# Reading a nanobody's interface with a KTSC domain

The starting design is a 120-residue nanobody set against a KTSC domain-containing protein from Salisediminibacterium. All structures and outcomes here are model predictions, not experimental measurements.

Target sequence: MEQTTIRDGYFDHLKFDDSNKQLHVRFSSGKYFLHYEVNKFDYIGLLSSSQMRRYYEDTILKKYPPEDMKN

Starting nanobody: QVKLQQSGGGLVQPGGSLRLSCAASESIFGIYYIGWYRQAPGNQRELVATISSDGSTGYADSVKGRFTISRDNAKNTVYLQMNNLEPGDTAVYYCNLLQLSRSGRLFNYWGQGTQVTVSS

Modelled complex:
Amino acid sequence: MEQTTIRDGYFDHLKFDDSNKQLHVRFSSGKYFLHYEVNKFDYIGLLSSSQMRRYYEDTILKKYPPEDMKN
Amino acid sequence: QVKLQQSGGGLVQPGGSLRLSCAASESIFGIYYIGWYRQAPGNQRELVATISSDGSTGYADSVKGRFTISRDNAKNTVYLQMNNLEPGDTAVYYCNLLQLSRSGRLFNYWGQGTQVTVSS
Repeated sequence: MEQTTIRDGYFDHLKFDDSNKQLHVRFSSGKYFLHYEVNKFDYIGLLSSSQMRRYYEDTILKKYPPEDMKN
Repeated sequence: QVKLQQSGGGLVQPGGSLRLSCAASESIFGIYYIGWYRQAPGNQRELVATISSDGSTGYADSVKGRFTISRDNAKNTVYLQMNNLEPGDTAVYYCNLLQLSRSGRLFNYWGQGTQVTVSS
């Protein structure tokens, strides 16, 4: 599982489970979303974006509805 | 800092081929992801092809079967082979390296861009 520390005021960190195609998103607020069936191409697009929040909201949230996790 | 020097663009007729190169100033062995992006006038930069450290590749639907990303770690160089080019492939192409530190911090490095023009 790949983990990337962002800490940009919106994201805290991301974890991508390539085996299960799951994206874990921990927000700076402490919220935690889990996205299922995430294409690795879209994850890489997110990491390389100059505006990660906008990419996440416009691409990831729209394509991959999250489960709000309590942890 | 990693510096990226691109080459190989130009003008080509529809159906033609080009090979883009991106030479890194330091070793690319172990780099997290390497990608090619393109940007046409008036559009946002879009991801075209990726290759990860384990050699797995990914492509945008618009280029699948026509474009091939590869890497030569010995030459610290990444390539994009573009076949059966179409006018819609006209853009400035950028190479990108995503480096993940041991602490999980992400570094993005961009090449200077190279123009590809597909025109009859």

Residues are numbered sequentially along each chain, not by an antibody scheme.

The nanobody sits across a target helix and a neighboring strand. On the helix, its Tyr33, Thr50 and Leu98 together cover Lys40, Ile44, Leu47 and Ser48. Its framework residues Leu47 and Ala60 meet target Phe41, while its Tyr37 and Asn108 hydrogen-bond to Ser48 and the target's Leu47 backbone, respectively.

On the strand, binder Tyr32 and Tyr33 hydrogen-bond to Glu2, Leu100 and Leu106 rest against Thr4, and Gly104 pairs with the Thr5 backbone. Each trial mutates the working design, the best nanobody so far.

## Trial 1

Q: What does G104Y do in CDR3?

A: The predicted effect is about neutral, so glycine stays. Tyrosine keeps the backbone hydrogen bond to target Thr5 and adds contact with Gln3, but binder Leu100 leaves target Thr4. The gain and loss may cancel.

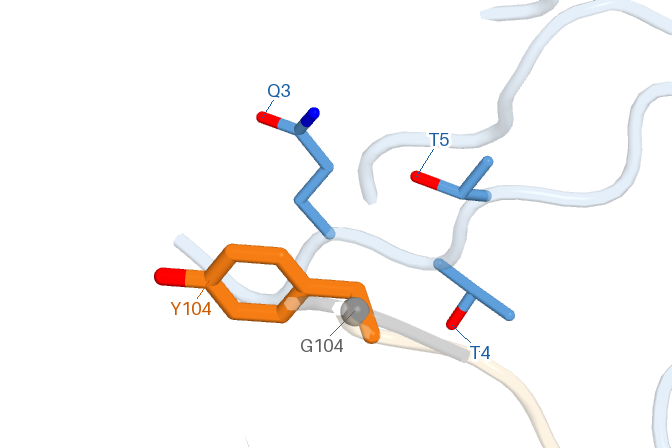
G104Y beside target Gln3, Thr4 and Thr5, with the old side chain gray, the new one orange and target residues blue. Throughout, dashed lines are the polar contacts of just the one model drawn; a bond that most other predictions lack is treated as absent in the text.

## Trial 2

Q: How does L98R fare in CDR3?

A: It is strongly disfavored by the calculation. Leucine lies against target Leu47 and Ser48, whereas the arginine variant cannot be placed reliably. A long, charged side chain probably suits this largely nonpolar patch poorly.

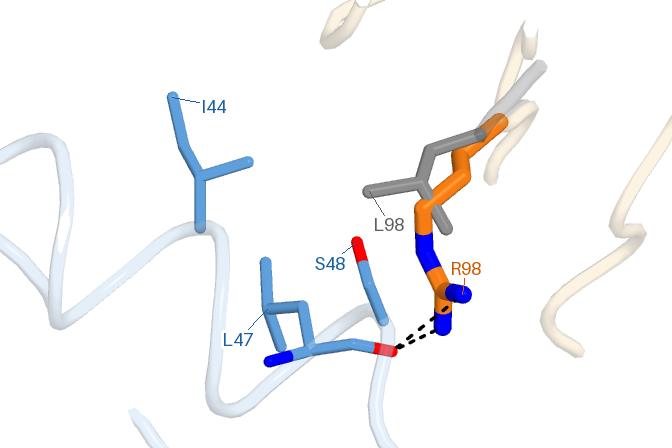
L98R with target Ile44, Leu47 and Ser48.

## Trial 3

Q: What happens with G58V in CDR2?

A: The modelled interaction hardly changes, and the mutation is not kept. Glycine only grazes target Phe41, while valine reaches Lys40, Phe41 and Ile44. Covering more surface here brings no evident benefit.

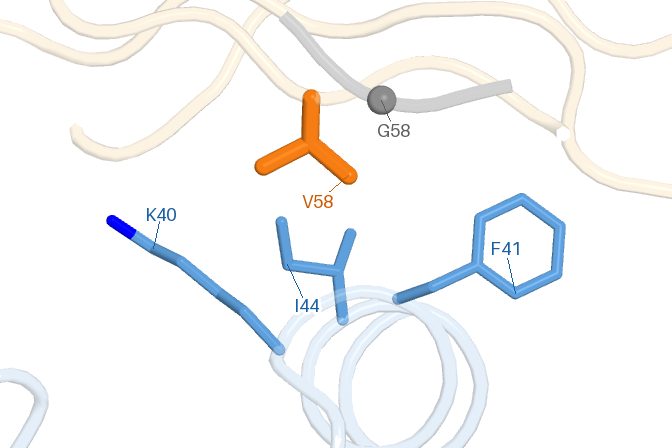
G58V with target Lys40, Phe41 and Ile44.

## Trial 4

Q: What is the effect of Q99Y in CDR3?

A: It is predicted to stabilize the complex and enters the working design. Neither side chain touches the target consistently, so the effect is presumably indirect, perhaps through loop shape. Binder Asp54 gains a salt bridge to target Lys40, though it also nears the like-charged Asp18. At target Glu2, binder Tyr33 packs more closely while Tyr32 lets go.

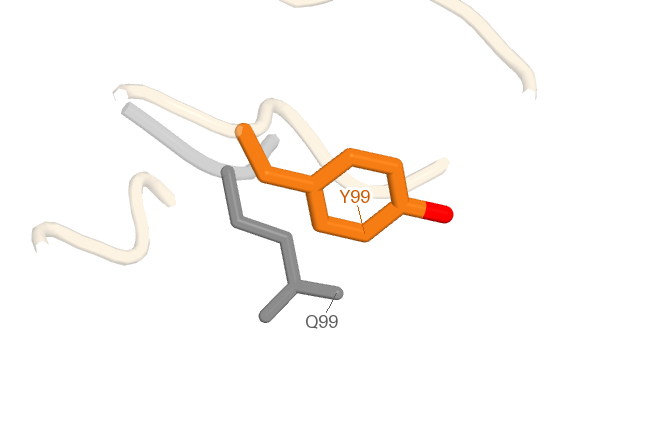
Q99Y, with no target residue near enough to draw.

## Trial 5

Q: How does G58L compare in CDR2?

A: The calculation has no real preference, so glycine remains. Leucine covers target Lys40 and Phe41, but binder Thr50 loses Phe41 and Ser52 loses its hydrogen bond to Lys40. The new contacts seem merely to replace existing ones.

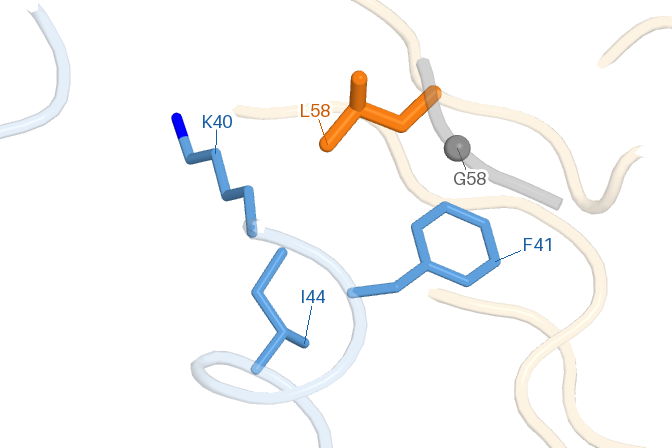
G58L with target Lys40, Phe41 and Ile44.

## Trial 6

Q: What follows from D54L in CDR2?

A: The modelled interaction gets weaker. Leucine removes the like-charge pairing with target Asp18, but gives up the Lys40 salt bridge and finds no lasting contact. Binder Ser52 and Ser56 also lose their hydrogen bonds to Lys40. These losses apparently outweigh new bonds from binder Tyr32 to Glu2 and Tyr33 to Lys40.

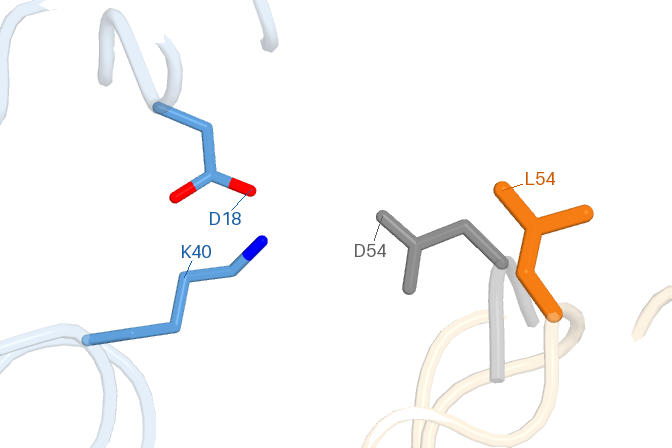
D54L with target Asp18 and Lys40.

## Trial 7

Q: What does the model make of T50L in CDR2?

A: The predicted effect is negative. Leucine keeps threonine's contacts with target Phe41 and Ile44 and adds Lys40, but binder Asp54 and Ser56 lose their polar links to that lysine. The longer side chain may crowd them out.

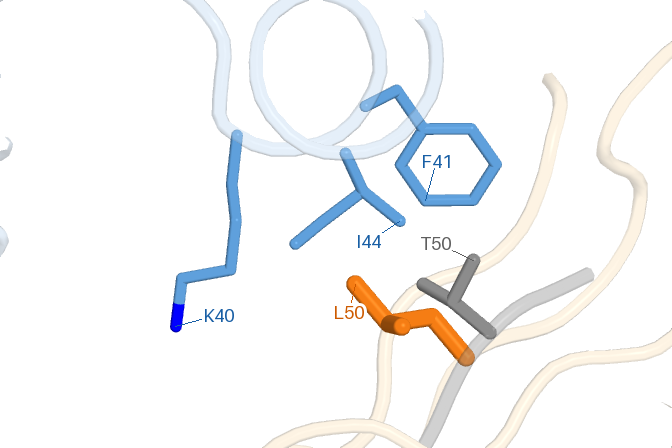
T50L with target Lys40, Phe41 and Ile44.

## Trial 8

Q: What does L98F do in CDR3?

A: It is predicted to destabilize the complex severely. Leucine's fit against target Leu47 and Ser48 gives way to an uncertain binding arrangement, as with arginine. Since phenylalanine is nonpolar too, size and shape probably matter here as well as chemistry.

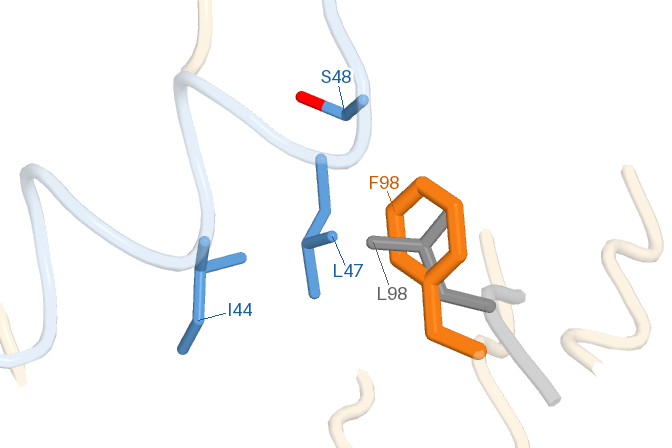
L98F with target Ile44, Leu47 and Ser48.

## Trial 9

Q: How does T50P fare in CDR2?

A: The design is about as likely to bind as before, by the model, and threonine stays. Proline preserves contact with target Phe41 and Ile44, although binder Ala60 loses Phe41. Together with T50L, this suggests that compactness matters more than threonine's hydroxyl.

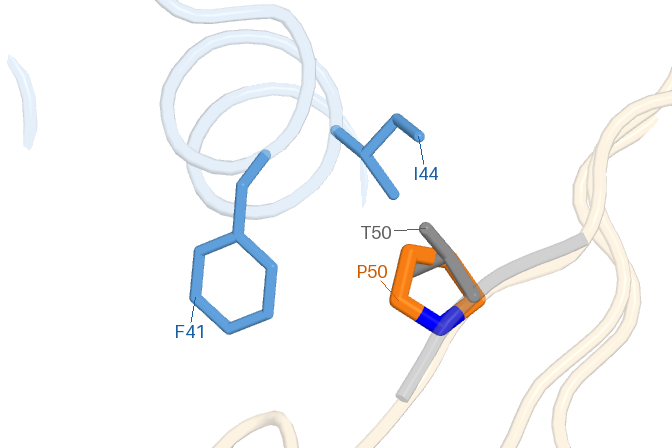
T50P with target Phe41 and Ile44.

## Trial 10

Q: What happens with S52V in CDR2?

A: The calculation disfavors it. Valine touches target Lys40 but cannot make serine's hydrogen bond, and binder Asp54 and Ser56 lose their links to the lysine too. The likely cost is giving up polar interactions without forming others.

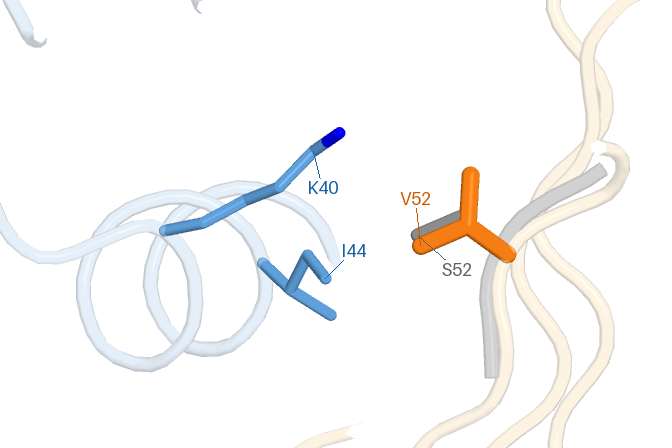
S52V with target Lys40 and Ile44.

## Trial 11

Q: What is the effect of N96Y at the base of CDR3?

A: The variant is less likely to bind, by the model. Tyrosine presses against target Ser48, which asparagine only brushes, while binder Ser52 loses its hydrogen bond to target Lys40. The bulky ring may shift how the nanobody sits.

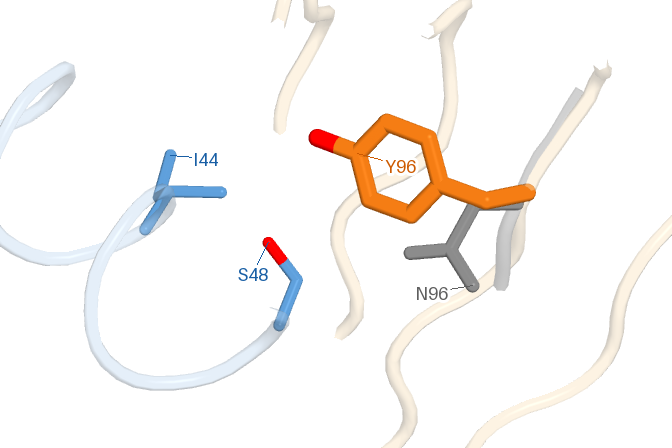
N96Y with target Ile44 and Ser48.

## Trial 12

Q: How does S52H compare in CDR2?

A: The modelled interaction gets stronger, and His52 joins Tyr99 in the working design. Histidine hydrogen-bonds to target Glu2 instead of Lys40. Binder Tyr33 gains contact with target Tyr43, and Asn108 with Ser48. Binder Asp54 and Ser56 release Lys40, and Asp54 no longer sits near Asp18. Unlike valine, histidine finds a new polar partner, which plausibly explains the difference.

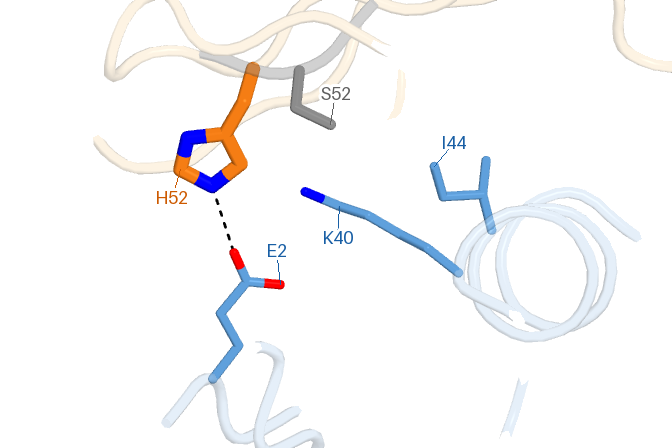
S52H with target Glu2, Lys40 and Ile44.

## Trial 13

Q: What does G58L do with His52 in place?

A: This time it is predicted to destabilize the complex. Leucine again covers target Lys40 and Phe41, but binder Tyr33 loses its packing against Glu2 and Tyr43, and Thr50 leaves Ile44. New hydrogen bonds from binder Tyr32 and Tyr33 apparently do not compensate. A mutation's effect can depend on its neighbors.

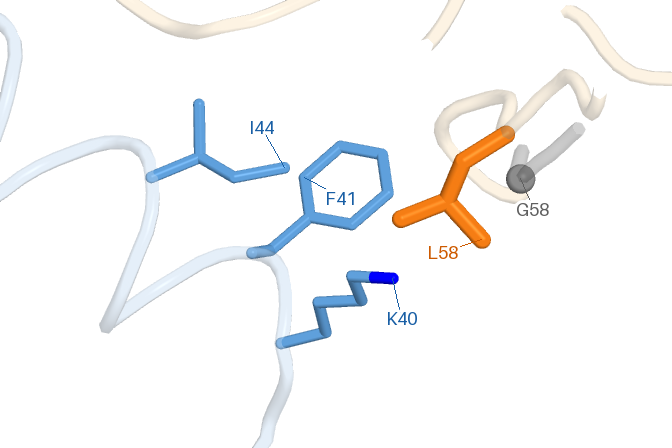
G58L with target Lys40, Phe41 and Ile44.

## Trial 14

Q: What follows from S103R in CDR3?

A: The prediction is essentially unchanged, and serine is retained. Both side chains only skim target Thr5, so the added charge seems to find no partner.

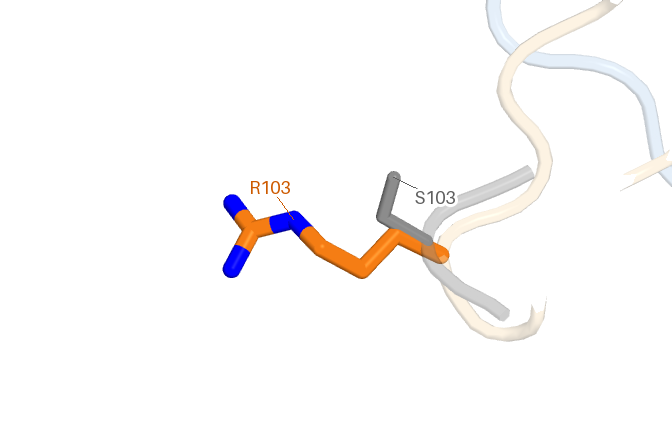
S103R, with no target residue in drawing range.

## Trial 15

Q: How does Y33Q fare in CDR1?

A: The variant is far less likely to bind, by the model. Tyrosine hydrogen-bonds to target Glu2 and lies against Glu2, Lys40, Tyr43 and Ile44. With glutamine, the model finds no dependable placement. Glutamine can hydrogen-bond too, so the broad ring linking strand and helix is probably what is missed.

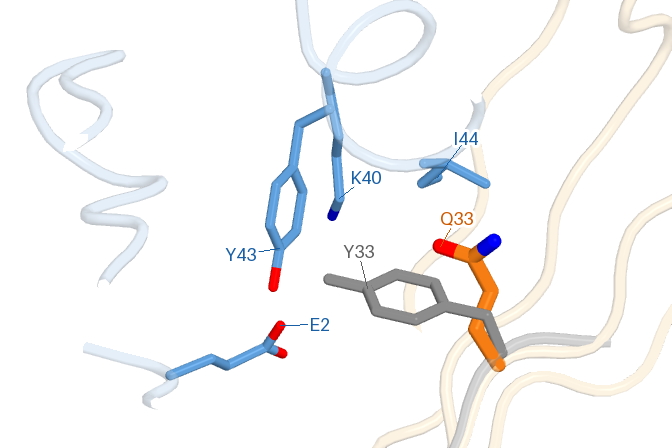
Y33Q laid onto the working design's pose, with target Glu2, Lys40, Tyr43 and Ile44.

## Trial 16

Q: What happens with L106Y in CDR3?

A: It is favored by the calculation and joins the working design. Tyrosine keeps leucine's contacts with target Thr4 and Leu47 and extends to Ile6, likely filling this nonpolar patch better. Binder Asn96 replaces Tyr37 in hydrogen-bonding to target Ser48. Binder Leu98 trades Ser48 for Ile44, and Asn108 regains its bond to the target's Leu47 backbone.

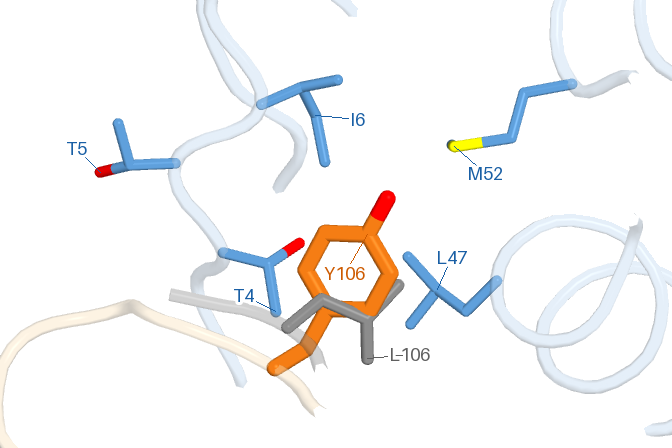
L106Y with target Thr4, Thr5, Ile6, Leu47 and Met52.

## Trial 17

Q: What is the effect of G104Q in CDR3?

A: The predicted effect is strongly negative. Glutamine keeps the backbone bond to target Thr5 and adds packing and a hydrogen bond with Gln3, so the contacts do not explain the drop. Tyrosine is tolerated here in the starting design, which argues against blaming size alone.

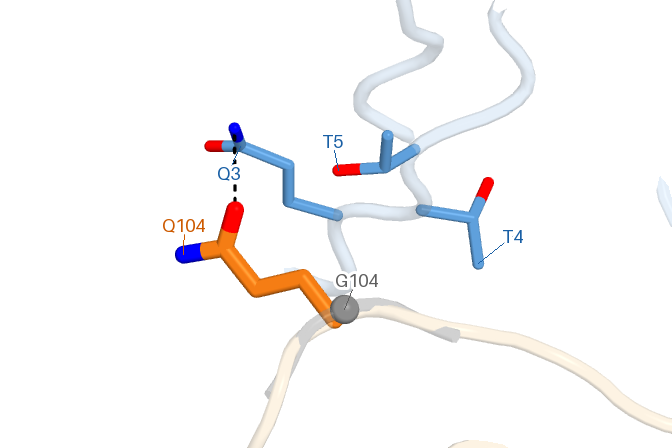
G104Q with target Gln3, Thr4 and Thr5.

## Trial 18

Q: What does S56L do in CDR2?

A: The modelled interaction gets much weaker. Serine by now only grazes target Lys40, and leucine makes no persistent contact. Leaving a greasy side chain exposed might be costly, but the contacts offer no clear cause.

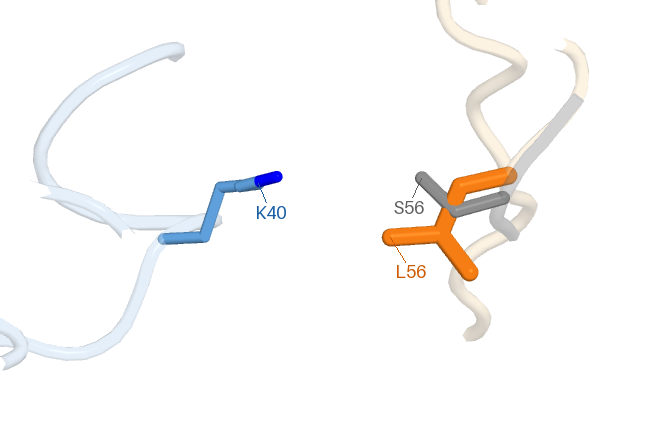
S56L with target Lys40.

## Trial 19

Q: How does Y106V compare in CDR3?

A: The calculation heavily disfavors it. Valine still touches target Thr4 and Leu47 but falls short of Ile6. Binder Asn96 and Asn108 lose their hydrogen bonds to target Ser48, though Tyr37 regains one. Alongside leucine and tyrosine, this suggests that the position rewards reach.

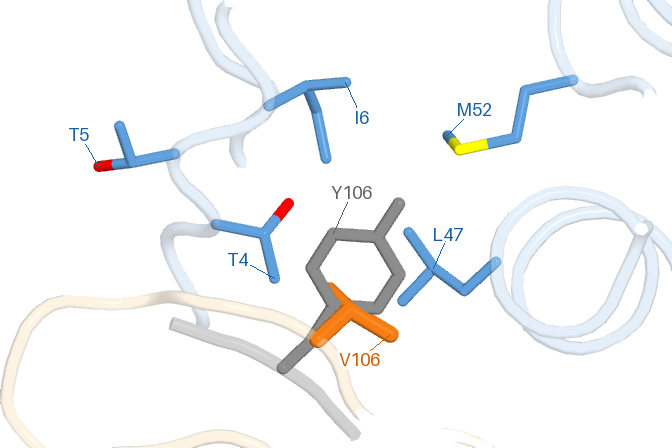
Y106V with target Thr4, Thr5, Ile6, Leu47 and Met52.

## The final design and what the target wants

The best design carries Q99Y/S52H/L106Y. It is predicted to be far more favorable than the start, and its interface is modelled with confidence.

Final nanobody: QVKLQQSGGGLVQPGGSLRLSCAASESIFGIYYIGWYRQAPGNQRELVATIHSDGSTGYADSVKGRFTISRDNAKNTVYLQMNNLEPGDTAVYYCNLLYLSRSGRYFNYWGQGTQVTVSS

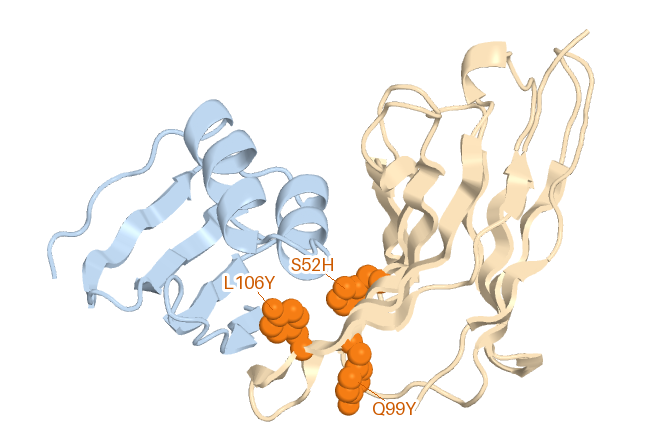
The final complex, with the target pale blue, the binder pale orange and the side chains changed from the start as orange spheres.

The predictions favor a binder that covers the target's nonpolar helix face at Phe41, Ile44 and Leu47 while holding the adjacent strand. Binder Tyr33 spans the two, and Leu98 fits against the helix where neither arginine nor phenylalanine is tolerated. Binder position 50 suits a compact residue, and position 106 a large aromatic one that reaches target Ile6.

Polar contacts border this core. Binder His52 and Tyr33 hydrogen-bond to target Glu2, Asn96 and Asn108 to Ser48, and Gly104 to the Thr5 backbone. Tyrosine is favored at binder position 99 despite making no steady contact.

The predictions argue against the aliphatic replacements tried at binder positions 52, 54 and 56, against tyrosine at 96 and against glutamine at 104. Added bulk at 58 is neutral at best, and arginine at 103 gains nothing. New contacts alone are a poor guide, since several mutations add them while disturbing those already in place.